Student: I want to understand the patch of target surface that a nanobody covers. The target is a DUF1476 domain-containing protein from Rhizobiaceae, and these are the two starting chains.
Target: MNALKLRANAHEIGYALDEKNQFLASARRNKRLGQWAGEMLGKSDVDAYADAVVLSGLERHNGEFAHIRRDFDSAGVGVSDEDIHSQMSNMLRDVLLEMRKV
Starting nanobody: EVQLVESGGGLVQPGGSLRLSCTTSTSLGPELIIGWYRQAPGKQRELVASISSSGSVVYADSMKGRFTISRDNARNTVFLEMNNLTTEDTAVYYCNAIDLSWPHPLVRYWGQGTQVTVSS

Backbone model:
């Protein structure tokens, strides 16, 4: 799922993507995603929260999404699944554009 | 660049314990995630456990309750304590560093691995 979206986004911006870069893009995206979610949750240490989100994505497929969804539900943060996925797509595009400049 | 050196592997009987060490060539930075992966013969390399600079940890489901990851920043070392080992745990264990810092082009480093063999 995430790999298919990643390749689709890379094709859109004309970036050739191998498996190493797919992994890197996903990990960097998840750091930004976790920072955003940590701010929405009012975490005192947003970077520590973001690290936990990155680790959840390493543990299992879609682990980053599930981590954030659970915490948003528990905290009563009214962000829809569609809005979370939109953030994930936007951040992935940003990461891919940054990697292409290399 | 980060160099990783694993140690502590060896031969152990079923039910035994081992402690693996991964020492880095530089201090463990705030963006560096250290993990242990393993690869058994004929299998793909799989996650065992990872630890962030803030101390957050994750374990693969099959390792929960038996393995413990920890870090000693003063010694630039990450440990994997493995208990109640079975023959299914026989593999080469690799230390891995993921550098989330931007704009570094190389964000993943591997050690050479240490063999763990669980046999009667």
């Amino acid at each position: 799922m995430n790999a298919l979206k990643l390749r689709a986004n890379a094709h859109e911006i004309g970036y050739a993507l191998d498996e190493k870069n797919q992994f890197l893009a996903s990990a960097r995206r998840n750091k930004r995603l976790g920072q955003w979610a940590g701010e929405m949750l009012g975490k005192s240490d947003v970077d520590a929260y973001a690290d936990a989100v990155v680790l959840s994505g390493l543990e299992r497929h879609n682990g980053e999404f599930a981590h954030i969804r659970r915490d948003f539900d528990s905290a009563g943060v009214g962000v829809s699944d569609e809005d979370i996925h939109s953030q994930m797509s936007n951040m992935l595009r940003d990461v891919l554009l940054e990697m292409r400049k290399v | 660049e980060v160099q990783l050196v694993e140690s502590g592997g060896g031969l152990v009987q079923p039910g035994g314990s081992l402690r693996l060490s991964c020492t880095t060539s530089t201090s463990l930075g705030p963006e560096l995630i250290i993990g242990w992966y393993r690869q058994a013969p004929g299998k793909q390399r799989e996650l065992v456990a990872s630890i962030s600079s803030s101390g957050s940890v994750v374990y693969a489901d099959s390792m929960k309750g038996r393995f413990t990851i920890s870090r000693d920043n003063a010694r630039n070392t990450v440990f994997l304590e493995m208990n109640n080992l079975t023959t299914e745990d026989t593999a080469v264990y690799y230390c891995n560093a993921i550098d989330l810092s931007w704009p570094h082009p190389l964000v993943r480093y591997w050690g050479q691995g240490t063999q763990v063999t669980v046999s009667s």
What does the covered surface look like?

Tutor: It is mostly helical, with greasy and charged side chains interleaved. The target's Phe23, Leu24, Ala27, Val54, Leu55 and Leu58 give apolar ground; Arg28, Lys31 and Arg60 bring positive charge, and Asp51, Glu59 and Glu98 negative charge. In the starting model, the binder's CDR3 covers much of the greasy part, with Ile98 against Phe23 and Leu58, and Leu100 against Ala27, Lys31 and Val54. CDR2 lies along Asp51, Ala52 and Leu55. Framework residues Asp61 and Lys64 form salt bridges with Arg60 and Glu59. Every structure and binding effect we discuss is a computed prediction, not a laboratory measurement. Binder residues are numbered sequentially along the chain.

Student: Start with CDR2. What does the substitution Ser53Asn do?

Tutor: Predicted affinity is essentially unchanged, so the starting design remains the running best. Ser53 only grazes the target's Asp51, and Asn53 makes no lasting contact at all. Leu100 also loses its touch on Lys31. A likely reading is that swapping one small polar side chain for another matters little where so little is touched.

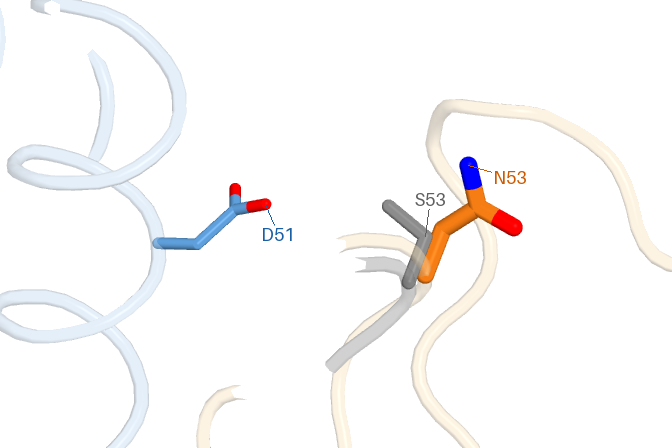
Close-up of Ser53Asn near the target's Asp51, with the old side chain in gray, the new one in orange and the target in blue. The close-ups each come from a single predicted structure, whose polar contacts are dashed; the text follows the consensus of the predictions, so the two can differ.

Student: One position along, take Ser54Trp.

Tutor: It is a poorer predicted binder, and the running best stays put. Ser54 rests against the target's Ala48. With Trp54 the model no longer settles on a reliable placement, so its new contacts can't be read. The probable problem is size: tryptophan is far bulkier than the serine it replaces.

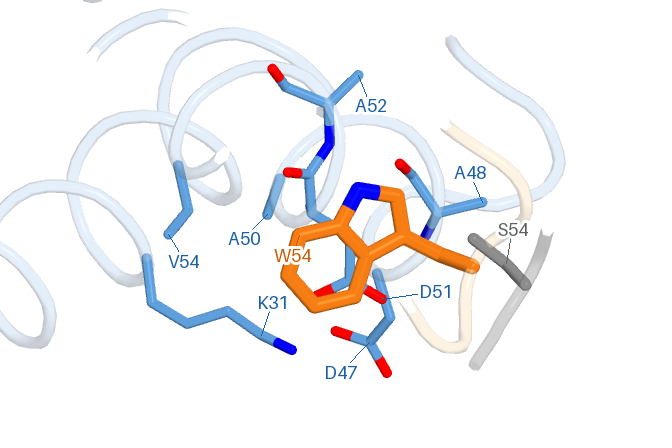
Close-up of Ser54Trp, laid onto the earlier design's pose, with target residues including Lys31, Ala48, Asp51 and Val54.

Student: Now a step with three substitutions: Ser56Phe and Tyr59Asp in CDR2, plus Ser101Ile in CDR3.

Tutor: The calculation disfavors the trio, which is dropped. Beforehand, Ser56 sits against the target's Ala52, Tyr59 brushes the target's Glu59, and the backbone of Ser101 hydrogen-bonds to Arg28. Afterwards the predicted placement is unreliable, so none of these contacts can be followed. Asp59 would bring negative charge towards Glu59, which may hurt, but the three changes came together and the blame can't be divided.

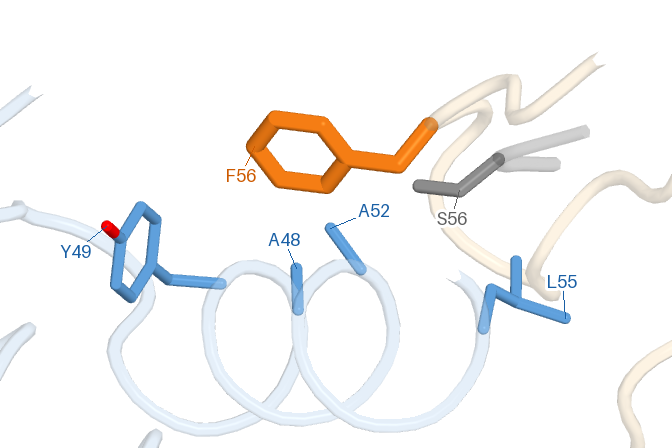
Close-up of Ser56Phe with the target's Ala48, Tyr49, Ala52 and Leu55.

Student: What about a conservative change in CDR3, Leu100Val?

Tutor: Even that underperforms in silico, and it is not kept. Leu100 reaches the target's Ala27, Lys31 and Val54, an apolar contact near the middle of the interface. Valine is also greasy but shorter, so it probably fills that space less well. The variant's pose is uncertain, so this rests on the contacts known for leucine.

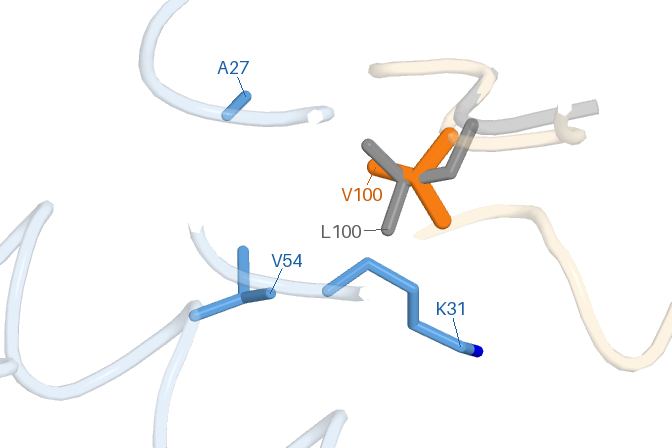
Close-up of Leu100Val, laid onto the earlier design's pose, with the target's Ala27, Lys31 and Val54.

Student: Near the end of CDR3, consider Arg108Leu.

Tutor: This one outperforms the starting design in silico and becomes the running best. Arg108 lies against the target's Phe23; Leu108 touches Phe23, Leu24 and the side chain of Lys20. An apolar side chain plausibly suits this greasy spot better than a charged one. The gain comes despite losses elsewhere: Ser54 leaves Ala48, Ser56 loosens from Ala52, and the backbone hydrogen bond from Ser101 to Arg28 disappears.

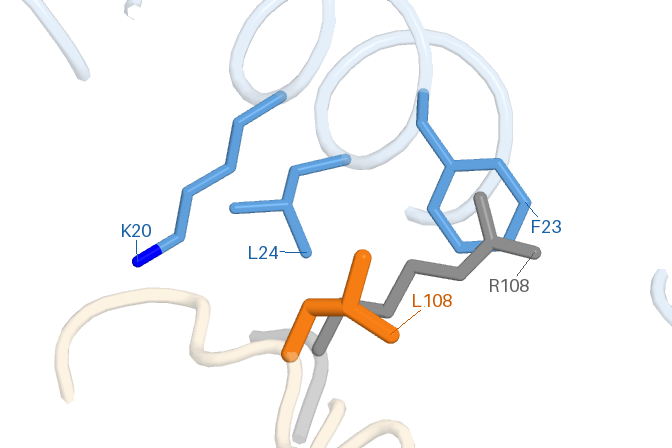
Close-up of Arg108Leu, with the old binder laid onto the new pose, beside the target's Lys20, Phe23 and Leu24.

Student: With Leu108 in place, try Pro30Asn in CDR1.

Tutor: The predicted effect is close to neutral, and the running best is unchanged. Pro30 lightly meets the target's Asp51, while Asn30 holds no steady contact. Framework residue Leu47 picks up a contact with the target's Leu58, without any clear benefit to the ranking. Position 30 seems to sit at the margin of the interface, which would explain its tolerance.

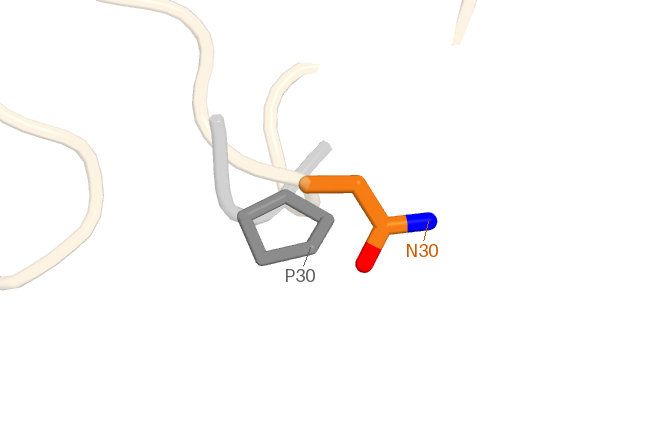
Close-up of Pro30Asn, with no target residue near enough to be drawn.

Student: Next, three larger or reshaped apolar side chains at once: Ser56Leu, Val58Ile and Leu106Phe.

Tutor: Predicted affinity is lower, so all three are set aside. Some contacts actually improve: Leu56 rests firmly on the target's Ala52, and Ile58 adds Leu58 to the Leu55 and Glu59 that Val58 already meets. Against that, Leu106 had lain on Leu24 and Arg28, whereas Phe106 only skims Arg28 and Val102, and Ile98 loses Leu58. Extra greasy surface evidently doesn't guarantee a better prediction, but the step can't say which substitution is at fault.

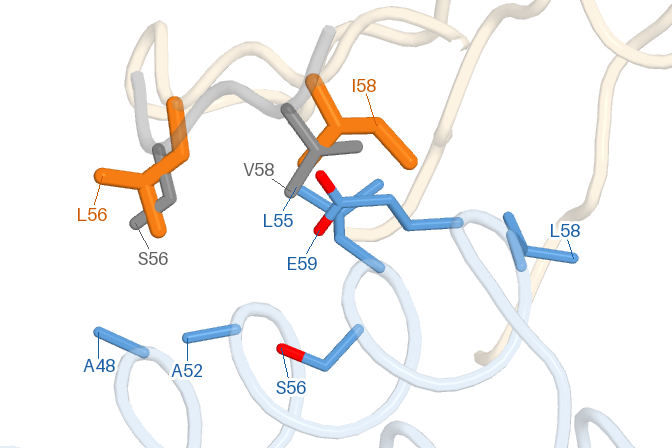
Close-up of Val58Ile and Ser56Leu with target residues including Ala52, Leu55, Leu58 and Glu59.

Student: Beside Leu108 sits Val107. What happens with Val107Gly, which removes the side chain altogether?

Tutor: It is a much better predicted binder, and it becomes the running best. Val107 only grazes the target's Leu24, so little is given up; Gly107 lightly meets Leu24 and Arg28. The larger shift is elsewhere in CDR3, where the backbones of Asp99, Ser101 and His104 all gain hydrogen bonds to Arg28. Glycine is small and flexible, which may let the loop settle closer to that arginine. Glu31 also moves away from the like charges of Asp47 and Asp51, while Ile33 loses Val54.

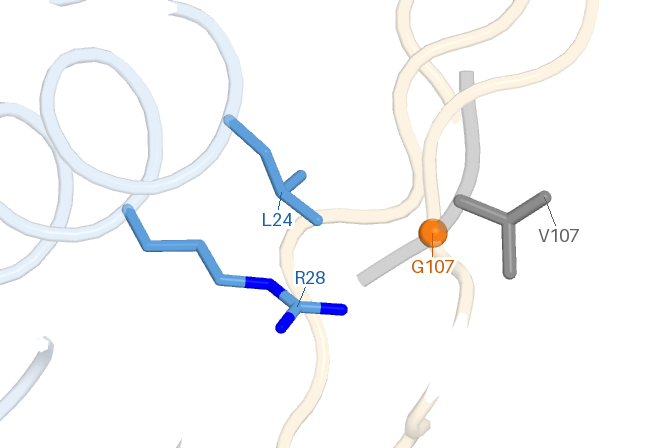
Close-up of Val107Gly beside the target's Leu24 and Arg28.

Student: Building on Gly107, go back to CDR2 with Ser52Ala.

Tutor: The calculation sees no real difference, and Ser52 stays. Both serine and alanine lie against the target's Asp51, and Ser54 regains its contact with Ala48. The serine hydroxyl apparently contributes little here, since removing it costs nothing noticeable.

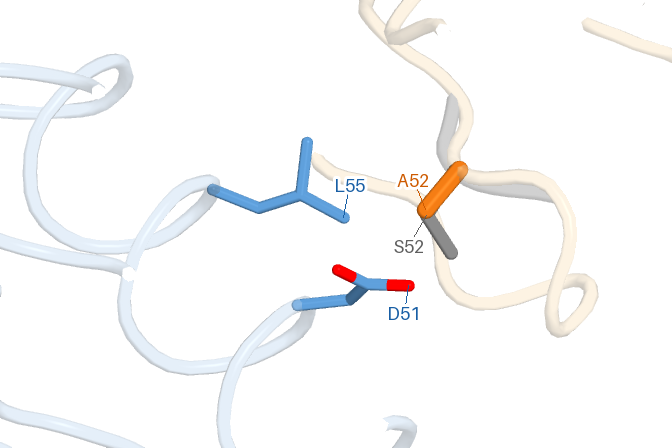
Close-up of Ser52Ala with the target's Asp51 and Leu55.

Student: Glu31 in CDR1 has a salt bridge to the target's Lys31. Surely Glu31Ser matters?

Tutor: It ranks about level with the running best, which is kept. The salt bridge goes and Ser31 puts no steady contact in its place, yet the prediction hardly moves. One possibility is that this charge pair is exposed to water, where such pairs often add little; the contacts alone don't settle it.

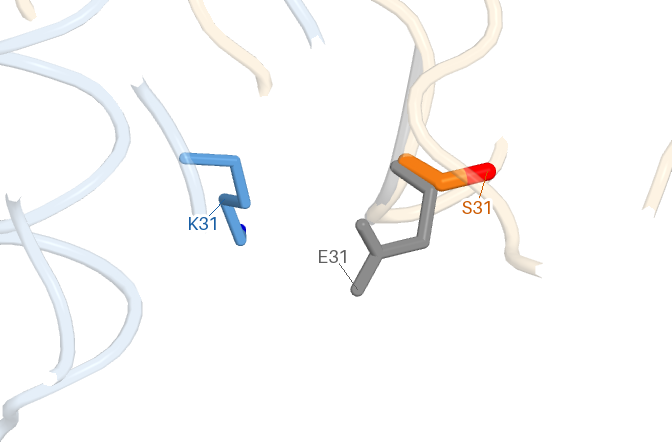
Close-up of Glu31Ser with the target's Lys31.

Student: Then a more drastic CDR3 step: Ile98Tyr, Leu100Glu and His104Gln together.

Tutor: The predicted effect is strongly negative, and the step is rejected. Ile98 covers Phe23 and Leu58, Leu100 covers Ala27, Arg28, Lys31 and Val54, and the backbone of His104 hydrogen-bonds to Arg28. No trustworthy pose remains once all three change. Putting a charged glutamate where leucine meets Ala27 and Val54 is a likely contributor, though the step doesn't isolate it.

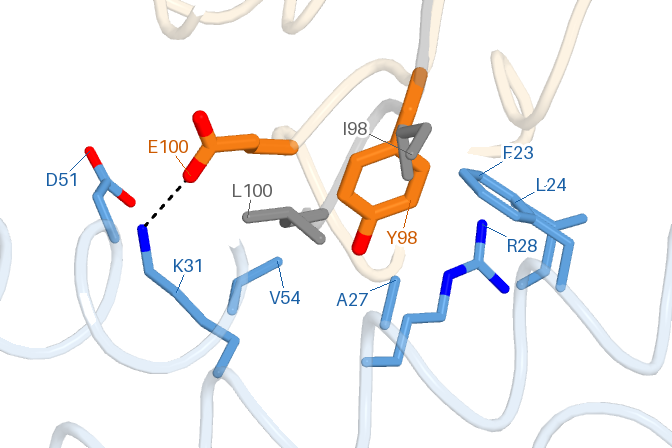
Close-up of Ile98Tyr and Leu100Glu with target residues including Phe23, Ala27, Arg28, Lys31 and Val54.

Student: Position 52 tolerates alanine. Does it tolerate Ser52Asp?

Tutor: No, this is a poorer predicted binder, and Ser52 is retained. Asp52 still lies against the target's Asp51 and also reaches Leu55, while Ile33 recovers Val54. So contacts are gained, but two negative charges now sit close together, and that repulsion is the likeliest cost.

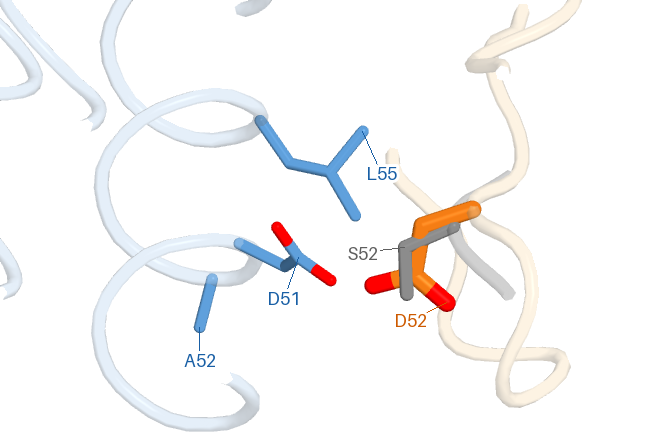
Close-up of Ser52Asp with the target's Asp51, Ala52 and Leu55.

Student: Another CDR3 triple: Ser101Arg, Trp102Gly and His104Ser.

Tutor: The calculation favors this set over the running best, so all three are carried forward. Residues 101 and 104 keep their hydrogen bonds to the target's Arg28, which fits, because those bonds come from the backbone and not the side chains. Trp102 had rested on Glu98; Gly102 merely skims Arg28, and neighboring Pro103 now covers Glu98 and Val102. Losing the bulky tryptophan may give the proline room, but the credit belongs to the group.

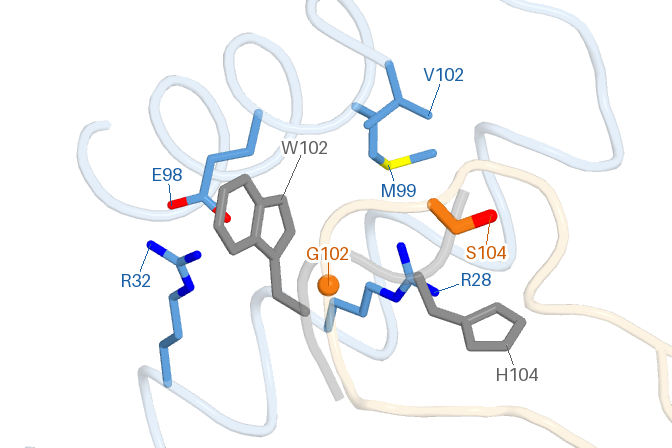
Close-up of His104Ser and Trp102Gly with the target's Arg28, Arg32, Glu98, Met99 and Val102.

Student: On that new background, what does Ile34Met in CDR1 do?

Tutor: Predicted affinity holds steady, and Ile34 remains. Neither side chain has a lasting contact with the target, so one apolar residue replacing another has little to act on directly.

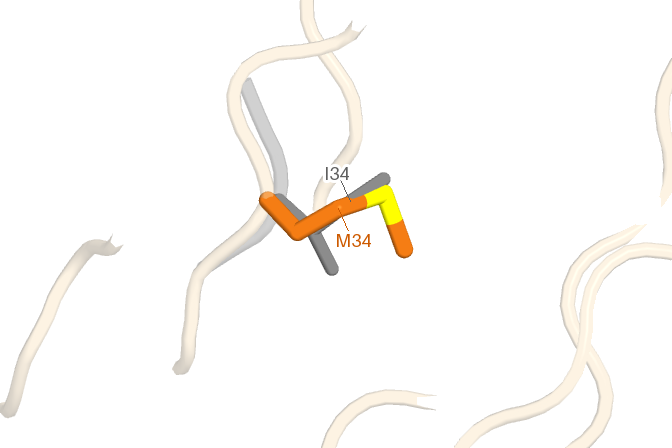
Close-up of Ile34Met, with no target residue near enough to be drawn.

Student: Does Ser52Ala behave differently now that CDR3 has changed?

Tutor: It is neutral again, and the running best stands. Alanine and serine both keep the contact with the target's Asp51. The repeat supports the earlier inference that the hydroxyl isn't needed.

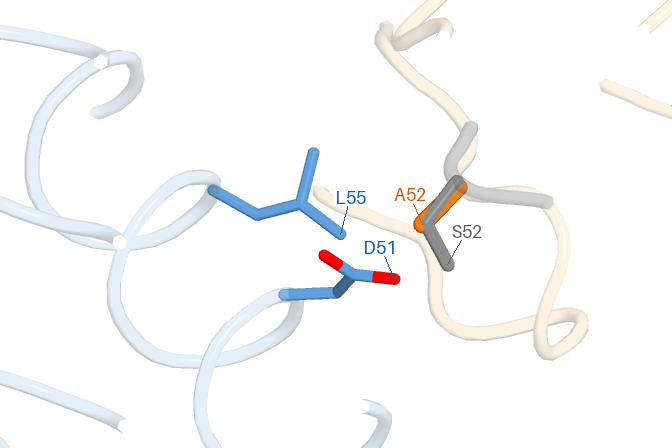
Close-up of Ser52Ala in the newer background, with the target's Asp51 and Leu55.

Student: And Ser52Ala combined with Ser56Arg and Leu106Asp?

Tutor: The combination scarcely shifts the prediction, and it is not adopted. Ala52 stays on Asp51, Arg56 rests more firmly on Ala52 and Leu55 than Ser56 does, and position 106 has no steady contact before or after. Pro103 gains a backbone hydrogen bond to Arg28, while Ile33 loses Leu55. Gains and losses may offset each other, but the contacts don't prove it.

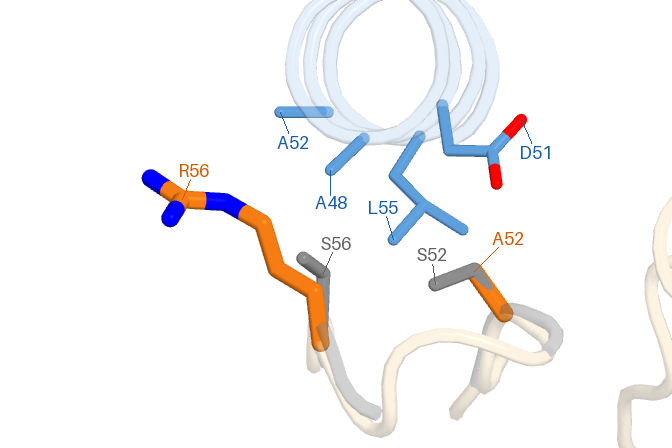
Close-up of Ser56Arg and Ser52Ala with the target's Ala48, Asp51, Ala52 and Leu55.

Student: So which design comes out on top?

Tutor: The one carrying Arg108Leu, Val107Gly, Ser101Arg, Trp102Gly and His104Ser. It is a far better predicted binder than the starting design, and its modelled interface is confident, though whether it binds in reality is unknown.
Final nanobody: EVQLVESGGGLVQPGGSLRLSCTTSTSLGPELIIGWYRQAPGKQRELVASISSSGSVVYADSMKGRFTISRDNARNTVFLEMNNLTTEDTAVYYCNAIDLRGPSPLGLYWGQGTQVTVSS

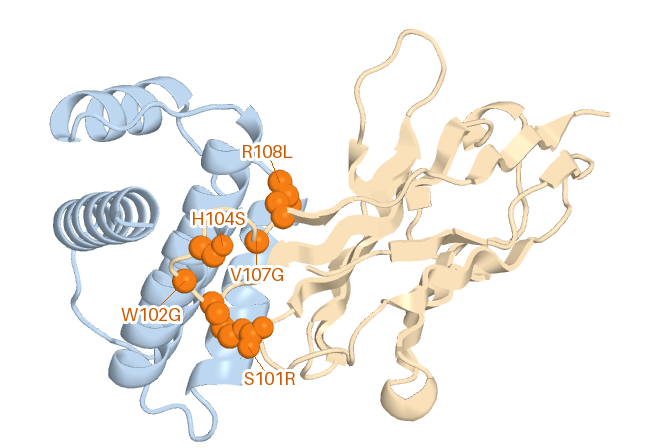
The whole final complex, with the target in pale blue, the binder in pale orange and the side chains that differ from the start as orange spheres.

Student: What, then, does this target want from a binder?

Tutor: The predictions favor a CDR3 that puts apolar side chains on the greasy helical ground and backbone hydrogen bonds on Arg28. Position 100 wants leucine: shortening it to valine is disfavored, and glutamate appears only in a strongly disfavored trio. Position 108 prefers leucine to arginine against Phe23. Position 107 prefers glycine to valine. Ile98 covers Phe23 and Leu58, but its replacement was never tested alone. At 101, 102 and 104, arginine, glycine and serine are favored as a set, with Pro103 covering Glu98 and Val102.

In CDR2, keep position 52 small and uncharged, since aspartate beside Asp51 is disfavored while alanine matches serine. Avoid tryptophan at 54. Position 56 is less clear, because its substitutions always came with others. Val58 sits well on Leu55 and Glu59, and Asp61 and Lys64 supply salt bridges to Arg60 and Glu59, but none of these three was tested by itself. The Glu31 salt bridge looks dispensable. The broader lesson is that a contact's presence doesn't reveal its worth: some vanish at no predicted cost, while a residue that hardly meets the target, like Val107, can hold back the whole loop.